The target is EsV-1-124, with the sequence: MSISCDSIVTSRVTSATSSIQIGLFTWPSTTPPAGSVLKTDGLGNLTFEVPNVHTAVDTASSAYAISTSDDIVAVAGSLDTTLTLPDPSAKVTGDMIVIVKEGGGENSVTVVPFGTELLSGGSSVVLSQPYGSFKIYTNGTDWFALF

The starting minibinder has the sequence: QTLLEKYSNDFGLPLLELKMKKTGATLIYYNAPPKWGYNKVIYDDKEDKFFVKENGKLVEINPPQ

The two are predicted to dock like this:
């Protein structure tokens, strides 16, 4: 059974048995962490997502594969470290990844593409400056470093 | 002696190094002291030359006296 009306005035809408749908959208039913943003998945669902995810590379590791959900990738250790970018087709185009050294060491942080794609027309970027940083984004095919 | 070696005392550690796929050159980006007239300079290790980026292009520059 459905109800047709011009408006509904209420302080609360809940469902005991299923997710709530308003218009074309399925709404999240869980309380998100503070600072989460509401986003569409493009499939008719609204989801909460934590923005600006800070990821610290394990100081005992010399390699890290950057996740599509990483936003700030920090290297605080003293090892020469290789960071592998995610598949450029799996990242939201225009979203930035920040690569940062959070330490005073002169160790190299080498950023390489996922596969055969280009990184600002090149094959790798090396960051050695203590506390150095740069931003990187994809157009879906290749990577582009801003510095 | 490369040009970089001649002027190495003007620079600290590189800001970044970009390995170019087409030429095989490494472009090395430095913060430059005021006497260079630019905030950042780029050294091409294959051409042994300094550049700056102007309007999206690399423009060769001469080191200061």
């Amino acid at each position: 059974m459905s109800i047709s009306c011009d408006s509904i005035v209420t302080s609360r809408v809940t469902s005991a048995t299923s997710s709530i749908q308003i218009g074309l959208f399925t709404w999240p039913s869980t309380t998100p962490p503070a600072g989460s943003v509401l986003k569409t998945d493009g499939l008719g669902n609204l989801t909460f997502e934590v923005p600006n995810v800070h990821t610290a590379v394990d100081t005992a590791s010399s390699a890290y594969a950057i996740s599509t959900s990483d936003d700030i990738v920090a290297v605080a250790g003293s090892l020469d470290t290789t960071l592998t970018l995610p598949d450029p087709s799996a990242k939201v185009t225009g979203d930035m990844i920040v690569i940062v050294k959070e330490g005073g060491g002169e160790n190299s942080v080498t950023v390489v593409p996922f596969g055969t794609e280009l990184l600002s027309g090149g094959s790798s970027v090396v960051l050695s400056q203590p506390y150095g940083s740069f931003k990187i984004y994809t157009n879906g095919t290749d990577w582009f470093a801003l510095f | 002696q490369t040009l970089l070696e001649k002027y190495s005392n003007d620079f600290g550690l590189p800001l970044l190094e970009l390995k170019m796929k087409k030429t095989g050159a490494t472009l090395i980006y430095y913060n430059a002291p005021p006497k260079w007239g630019y905030n950042k300079v780029i050294y091409d290790d294959k051409e042994d030359k300094f550049f700056v980026k102007e309007n999206g292009k690399l423009v060769e520059i001469n080191p200061p006296q």

All structures and binding outcomes here are computed predictions, and none comes from an assay.

How does the K19P variant stack up against the starting design on predicted binding? Behind it. Lys19, in the binder's first strand, forms backbone hydrogen bonds with the target's Ser123 and Ser124. Proline has no backbone NH to donate and keeps only the Ser123 link. The weakened strand pairing probably outweighs new contacts from the binder's Met20 and Lys21.

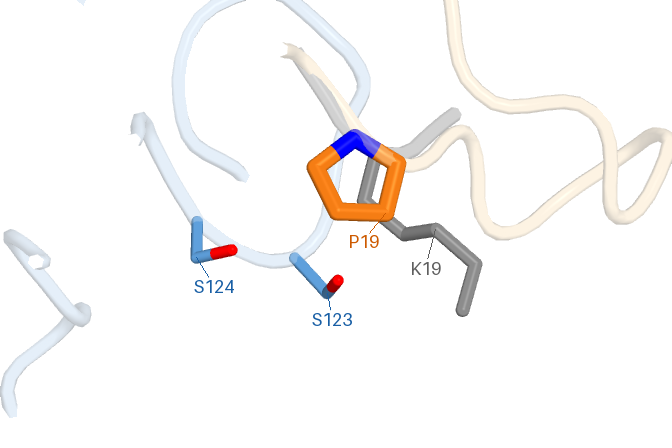
K19P beside the target's Ser123 and Ser124, with the old side chain gray, the new one orange and target residues blue. These views use one predicted model apiece and draw its polar contacts as dashes; the discussion ignores those that don't recur across predictions.

Is L13N predicted to be a help, a hindrance, or neither for binding? Neither, really. Leu13, in a binder loop, rests against the target's Glu106, Gln129 and Pro130, while asparagine only grazes them. Leucine seems to contribute little here, and the starting design remains the current lead.

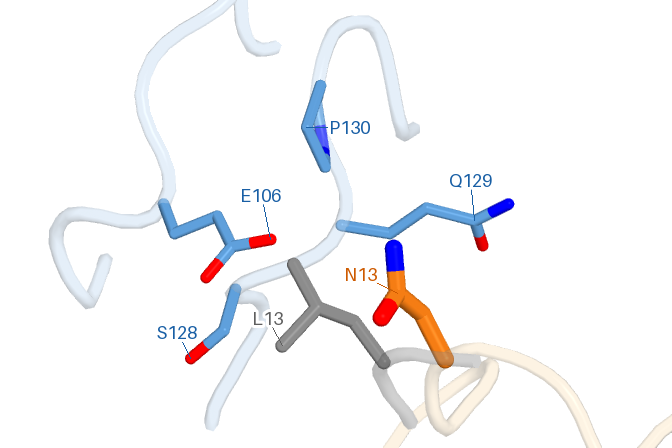
L13N near the target's Glu106, Ser128, Gln129 and Pro130.

Is modelled binding increased, decreased, or unchanged by L16I/K19P? Sharply decreased. The variant cannot be placed reliably on the target. Leu16, in the binder's first strand, normally nestles among the target's Val125, Leu127, Phe134 and Phe147. Isoleucine branches closer to the backbone and may fit less well, compounding the known cost of proline, but it is not tested alone.

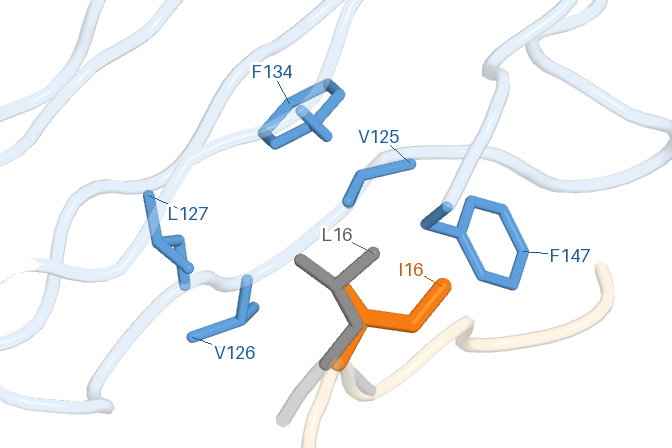
L16I with the target's Val125, Leu127, Phe134 and Phe147.

Does L18K improve predicted binding? No, it makes it much worse, and no dependable bound structure emerges. Leu18, on the same binder strand, only brushes the target's Leu119, Ser120, Gly122, Ser124 and Val125. That patch has no acidic side chain, so lysine plausibly brings a charge into a sheltered spot with nothing to balance it.

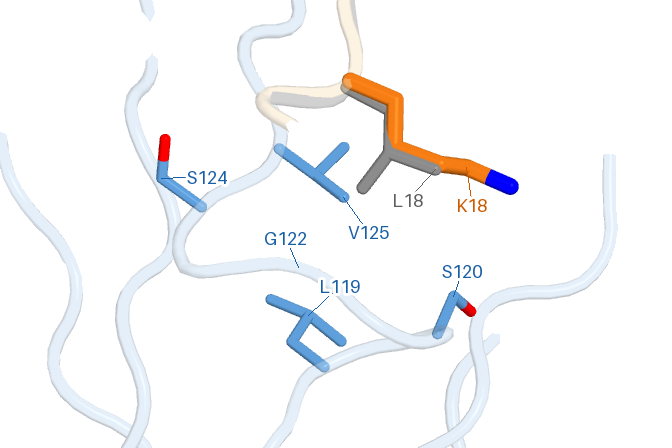
L18K beside the target's Leu119, Ser120, Gly122, Ser124 and Val125.

Is the L16N variant expected to bind more tightly than the current lead? No, less tightly. Asparagine keeps the contact with the target's Phe147 but lets go of Val125, Leu127 and Phe134. A polar amide is probably a poor substitute for leucine in this hydrophobic cluster, even though the binder's Met20 gains a contact with the target's Gly121.

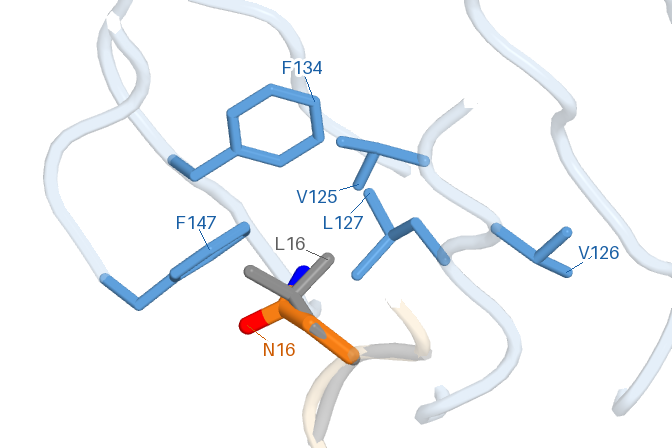
L16N among the target's Val125, Leu127, Phe134 and Phe147.

How does the L13W variant compare with the current lead on predicted binding? It comes out ahead. Tryptophan retains leucine's contacts with the target's Glu106, Gln129 and Pro130 and also reaches Ser128. Its broad ring likely covers this loop surface more fully. The variant becomes the current lead.

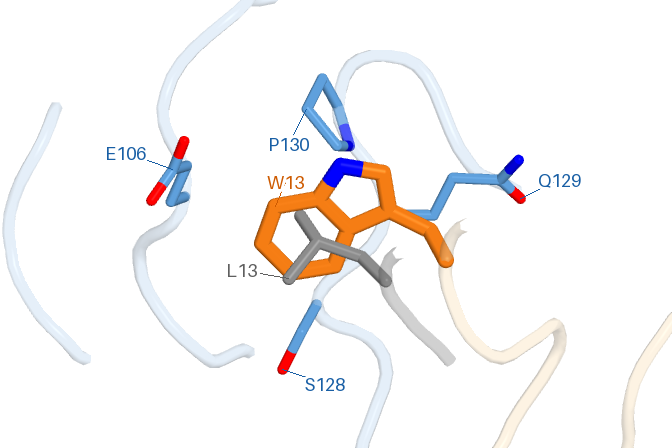
L13W against the target's Glu106, Ser128, Gln129 and Pro130.

What is the computed verdict on Y29L: a help, a hindrance, or neither? A hindrance. Tyr29, in the binder's second strand, lies against the target's Phe147, and leucine does too. However, Lys40 in the binder's third strand loses its hydrogen bond to the backbone of that phenylalanine. Tyrosine may hold this corner in a shape that allows the bond.

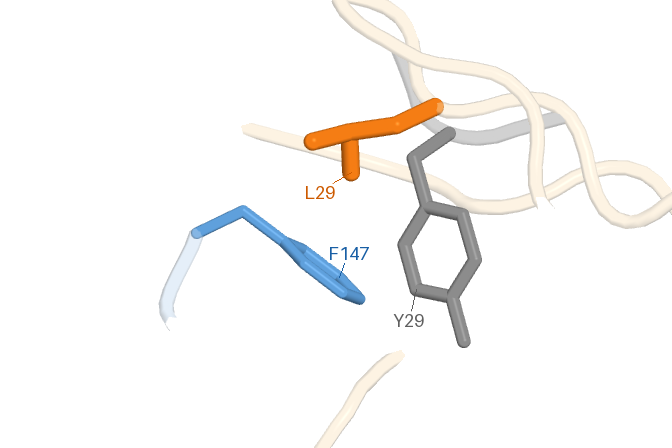
Y29L next to the target's Phe147.

Does Y29R leave predicted binding increased, decreased, or unchanged? Decreased. Arginine also touches the target's Phe147, and the binder's Leu18, Leu27 and Ile42 now join it there. Yet the binder's Lys40 again loses its hydrogen bond, suggesting that the arrangement around tyrosine matters more than added contact.

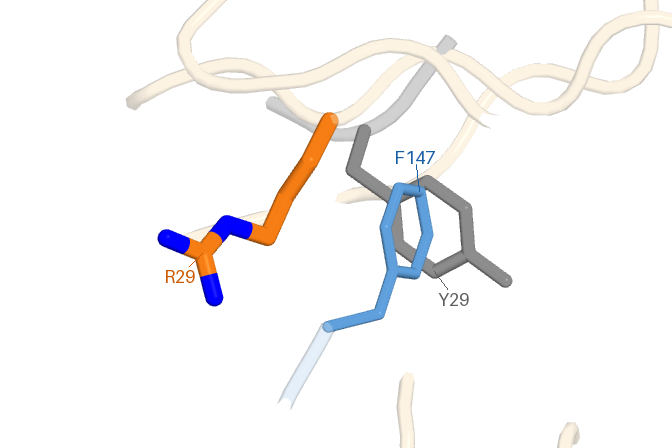
Y29R next to the target's Phe147.

Does K19Y/Y29H improve modelled binding? No, it makes it far worse, leaving the binder's placement uncertain. One swap puts a bulky ring where the binder pairs with the target's Ser123 and Ser124, and the other puts a smaller, more polar ring beside the target's Phe147. Either or both could be responsible.

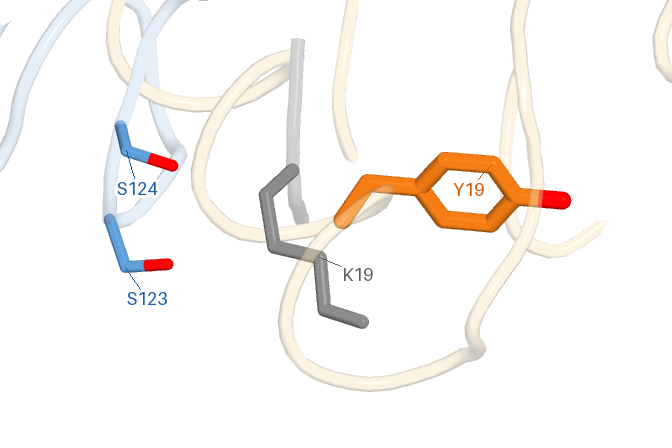
K19Y, laid onto the earlier design's pose, near the target's Ser123 and Ser124.

Is the L18F variant predicted to bind more tightly than the current lead? Yes, more tightly. In the current lead, the binder's Leu18 makes firm contact only with the target's Ser120. Phenylalanine adds Leu119, Val125, Ala145 and Phe147, apparently filling a largely nonpolar space that leucine leaves open. The binder's Leu15 also meets the target's Phe147, and its Met20 meets Gly121. Phe18 is carried forward alongside Trp13.

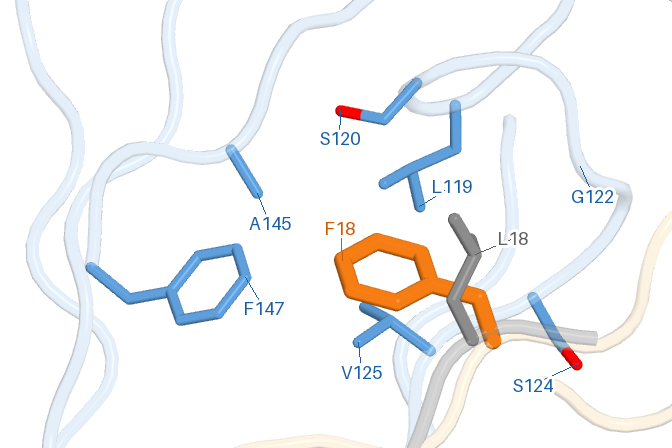
L18F among the target's Leu119, Ser120, Val125, Ala145 and Phe147.

Where does the W13L variant stand against the current lead on computed binding? Behind it. Restoring leucine keeps contact with the target's Glu106 and Pro130 but gives up Ser128 and Gln129, and the binder's Leu15 slips off the target's Phe147. The larger ring appears to remain useful with Phe18 in place.

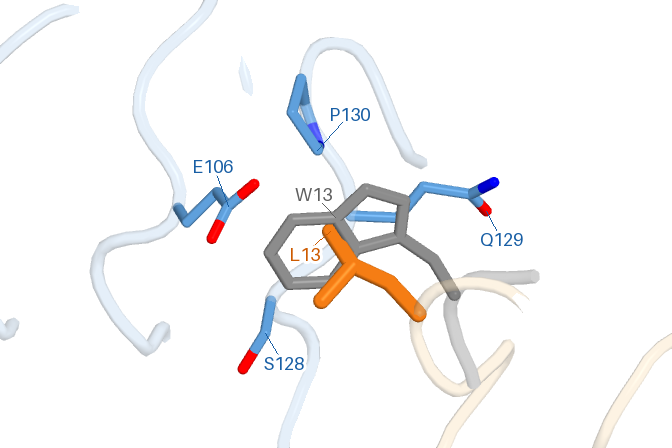
W13L near the target's Glu106, Ser128, Gln129 and Pro130.

Is K21L expected to help binding, hinder it, or do neither? It hinders it badly, and the complex can no longer be modelled with confidence. Lys21, in a binder loop, lies along the target's Leu118 and Gly122 and hydrogen-bonds to the backbone of Thr116. Leucine is shorter and its side chain cannot form that bond, which may remove an anchor at this end of the strand.

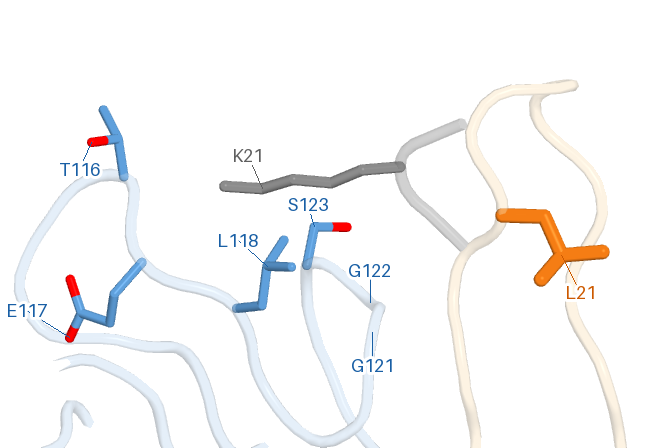
K21L, laid onto the earlier design's pose, near the target's Thr116, Leu118 and Gly122.

Is the predicted effect of L16G an increase, a decrease, or no change in binding? A large decrease, with no trustworthy bound arrangement. Glycine removes the side chain that fits among the target's Val125, Leu127, Phe134 and Phe147. It probably leaves a cavity and loosens the binder's strand as well.

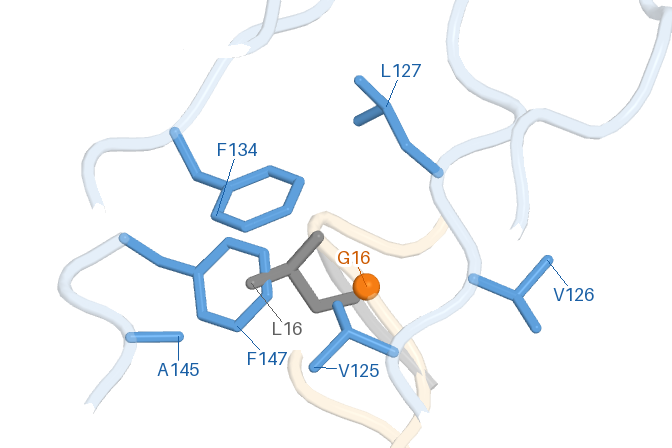
L16G with the target's Val125, Leu127, Phe134 and Phe147.

Does W13K/F18L improve predicted binding? No, it makes it much worse. The binder's Lys13 forms a salt bridge with the target's Glu106 but abandons Ser128, Gln129 and Pro130, while the binder's Leu18 only skims the patch that phenylalanine occupies. The binder's Leu15 and Lys40 also lose their hold on the target's Phe147. The salt bridge seems unable to make up for removing both rings.

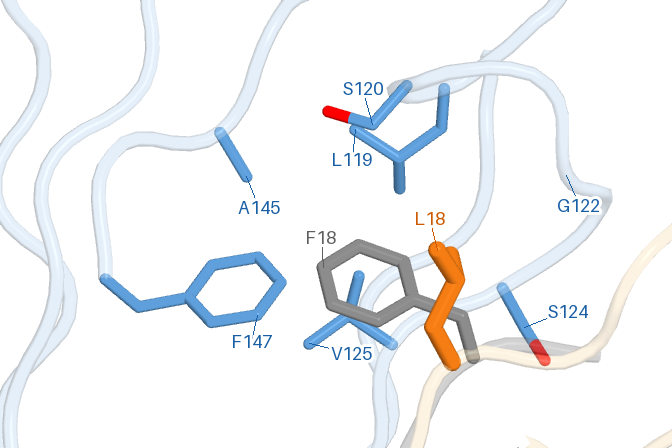
F18L beside the target's Leu119, Ser120, Val125, Ala145 and Phe147.

Is the K6R/N31K variant modelled as binding more tightly than the current lead? Yes, more tightly. Position 6 is in the binder's first helix and position 31 in its second strand. Neither touches the target consistently before or after, so the contacts do not explain the gain, and neither swap can be credited alone. Both join the current lead.

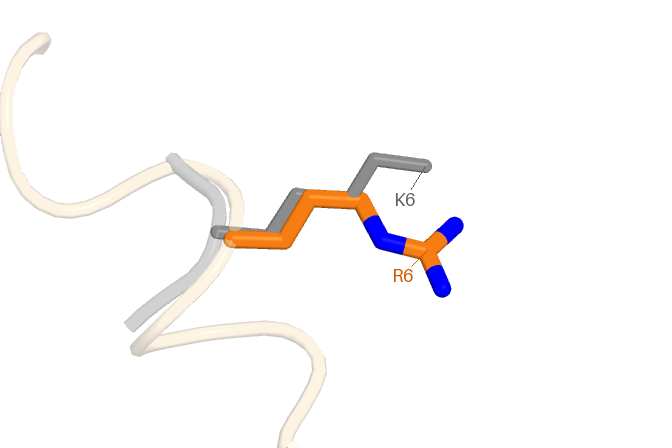
K6R, with no target residue close enough to be drawn.

How does the L16M/K19W variant stack up against the current lead on predicted binding? Far behind it. The binder's Met16 keeps the target's Leu127, Phe134 and Phe147 but misses Val125. The binder's Trp19 preserves the backbone pairing with the target's Ser123 and Ser124 and leans on Ser123, though a further hydrogen bond to that serine disappears. The binder's Leu15 also leaves the target's Phe147. These losses may add up, but the share of each swap is unknown.

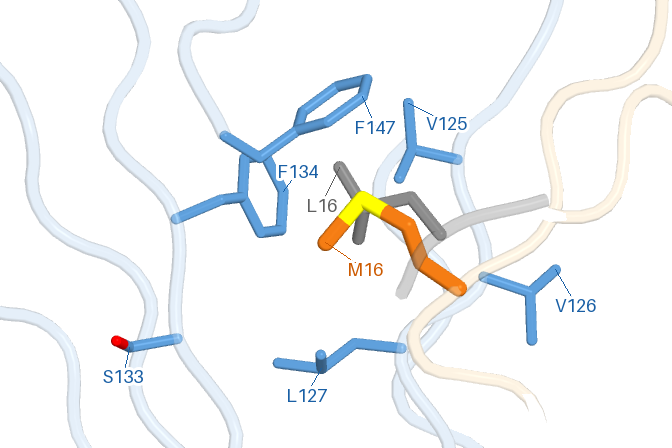
L16M among the target's Val125, Leu127, Phe134 and Phe147.

What is the modelled verdict on K19H: a help, a hindrance, or neither? A hindrance. Histidine keeps lysine's hydrogen bonds with the target's Ser123 and Ser124, adds a side-chain bond to Ser124 and touches Val126. The contacts offer no explanation for the decline.

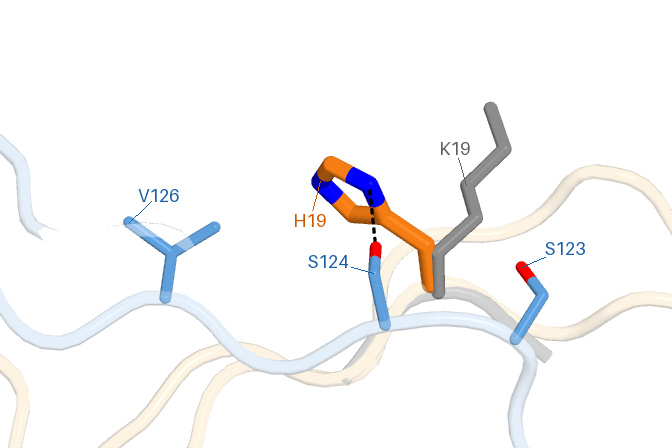
K19H with the target's Ser123, Ser124 and Val126.

Is computed binding increased, decreased, or unchanged by E17L? Decreased. Glu17, in the binder's first strand, pairs backbone to backbone with the target's Val126. Leucine keeps that bond and adds side-chain contact with the same valine, so nothing visibly lost accounts for the result. This face of the strand may simply suit a polar residue better.

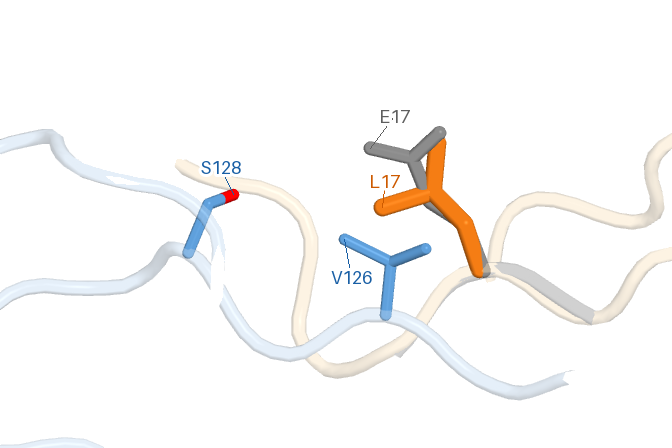
E17L near the target's Val126 and Ser128.

Does L16F/E17R improve predicted binding? No, it makes it far worse, and the binder finds no convincing position on the target. Phenylalanine may crowd the space by the target's Leu127 and Phe134, while arginine reverses the charge of the binder residue paired with the target's Val126. The two effects cannot be separated.

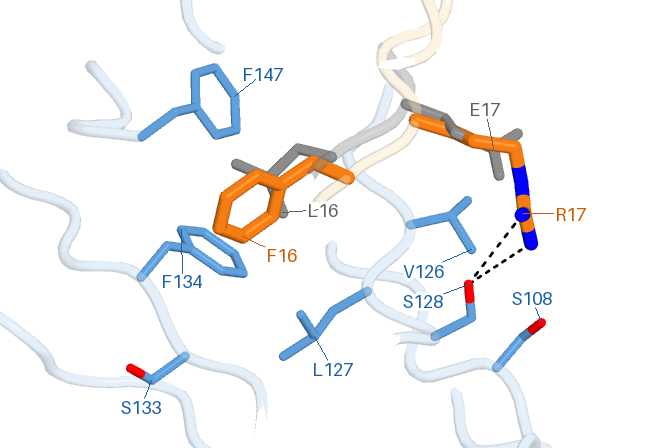
L16F/E17R near the target's Val126, Leu127, Ser128, Phe134 and Phe147.

The best design overall carries K6R/L13W/L18F/N31K. It is predicted to bind far better than the starting design, with a confidently modelled interface. Its sequence is: QTLLERYSNDFGWPLLEFKMKKTGATLIYYKAPPKWGYNKVIYDDKEDKFFVKENGKLVEINPPQ

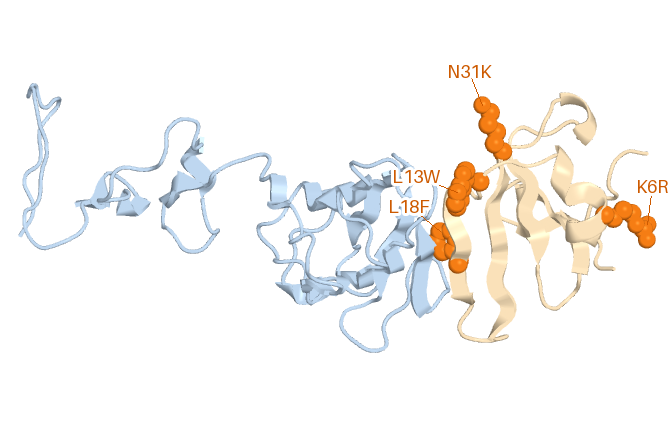
The whole final complex, with the target pale blue, the binder pale orange and the side chains that differ from the start as orange spheres.

For this target, the predictions favor a binder strand that pairs with the target's Ser123, Ser124 and Val126 through positions 17 and 19, where glutamate and lysine do best among the residues tried. Between and beside them, they favor nonpolar side chains: Leu16 for the target's Val125, Leu127, Phe134 and Phe147, and the larger Phe18 for the target's Ser120, Val125, Ala145 and Phe147.

At one end of the strand, the binder's Trp13 covers the target's Glu106 and Ser128 to Pro130. At the other, its Met20 meets the target's Gly121 and Gly122, and its Lys21 reaches the target's Thr116 backbone and Leu118. The binder's Leu15, aromatic Tyr29 and hydrogen-bonding Lys40 gather around the target's Phe147. Its Arg6 and Lys31 are favored as a pair, for reasons the interface does not reveal.

The predictions argue against proline or histidine at binder position 19, glycine or a polar residue at 16, lysine at 18, leucine at 17 or 21, and leucine or arginine at 29. They favor filling the target's nonpolar spaces while preserving its hydrogen bonds to the binder, since extra contacts alone do not ensure better modelled binding.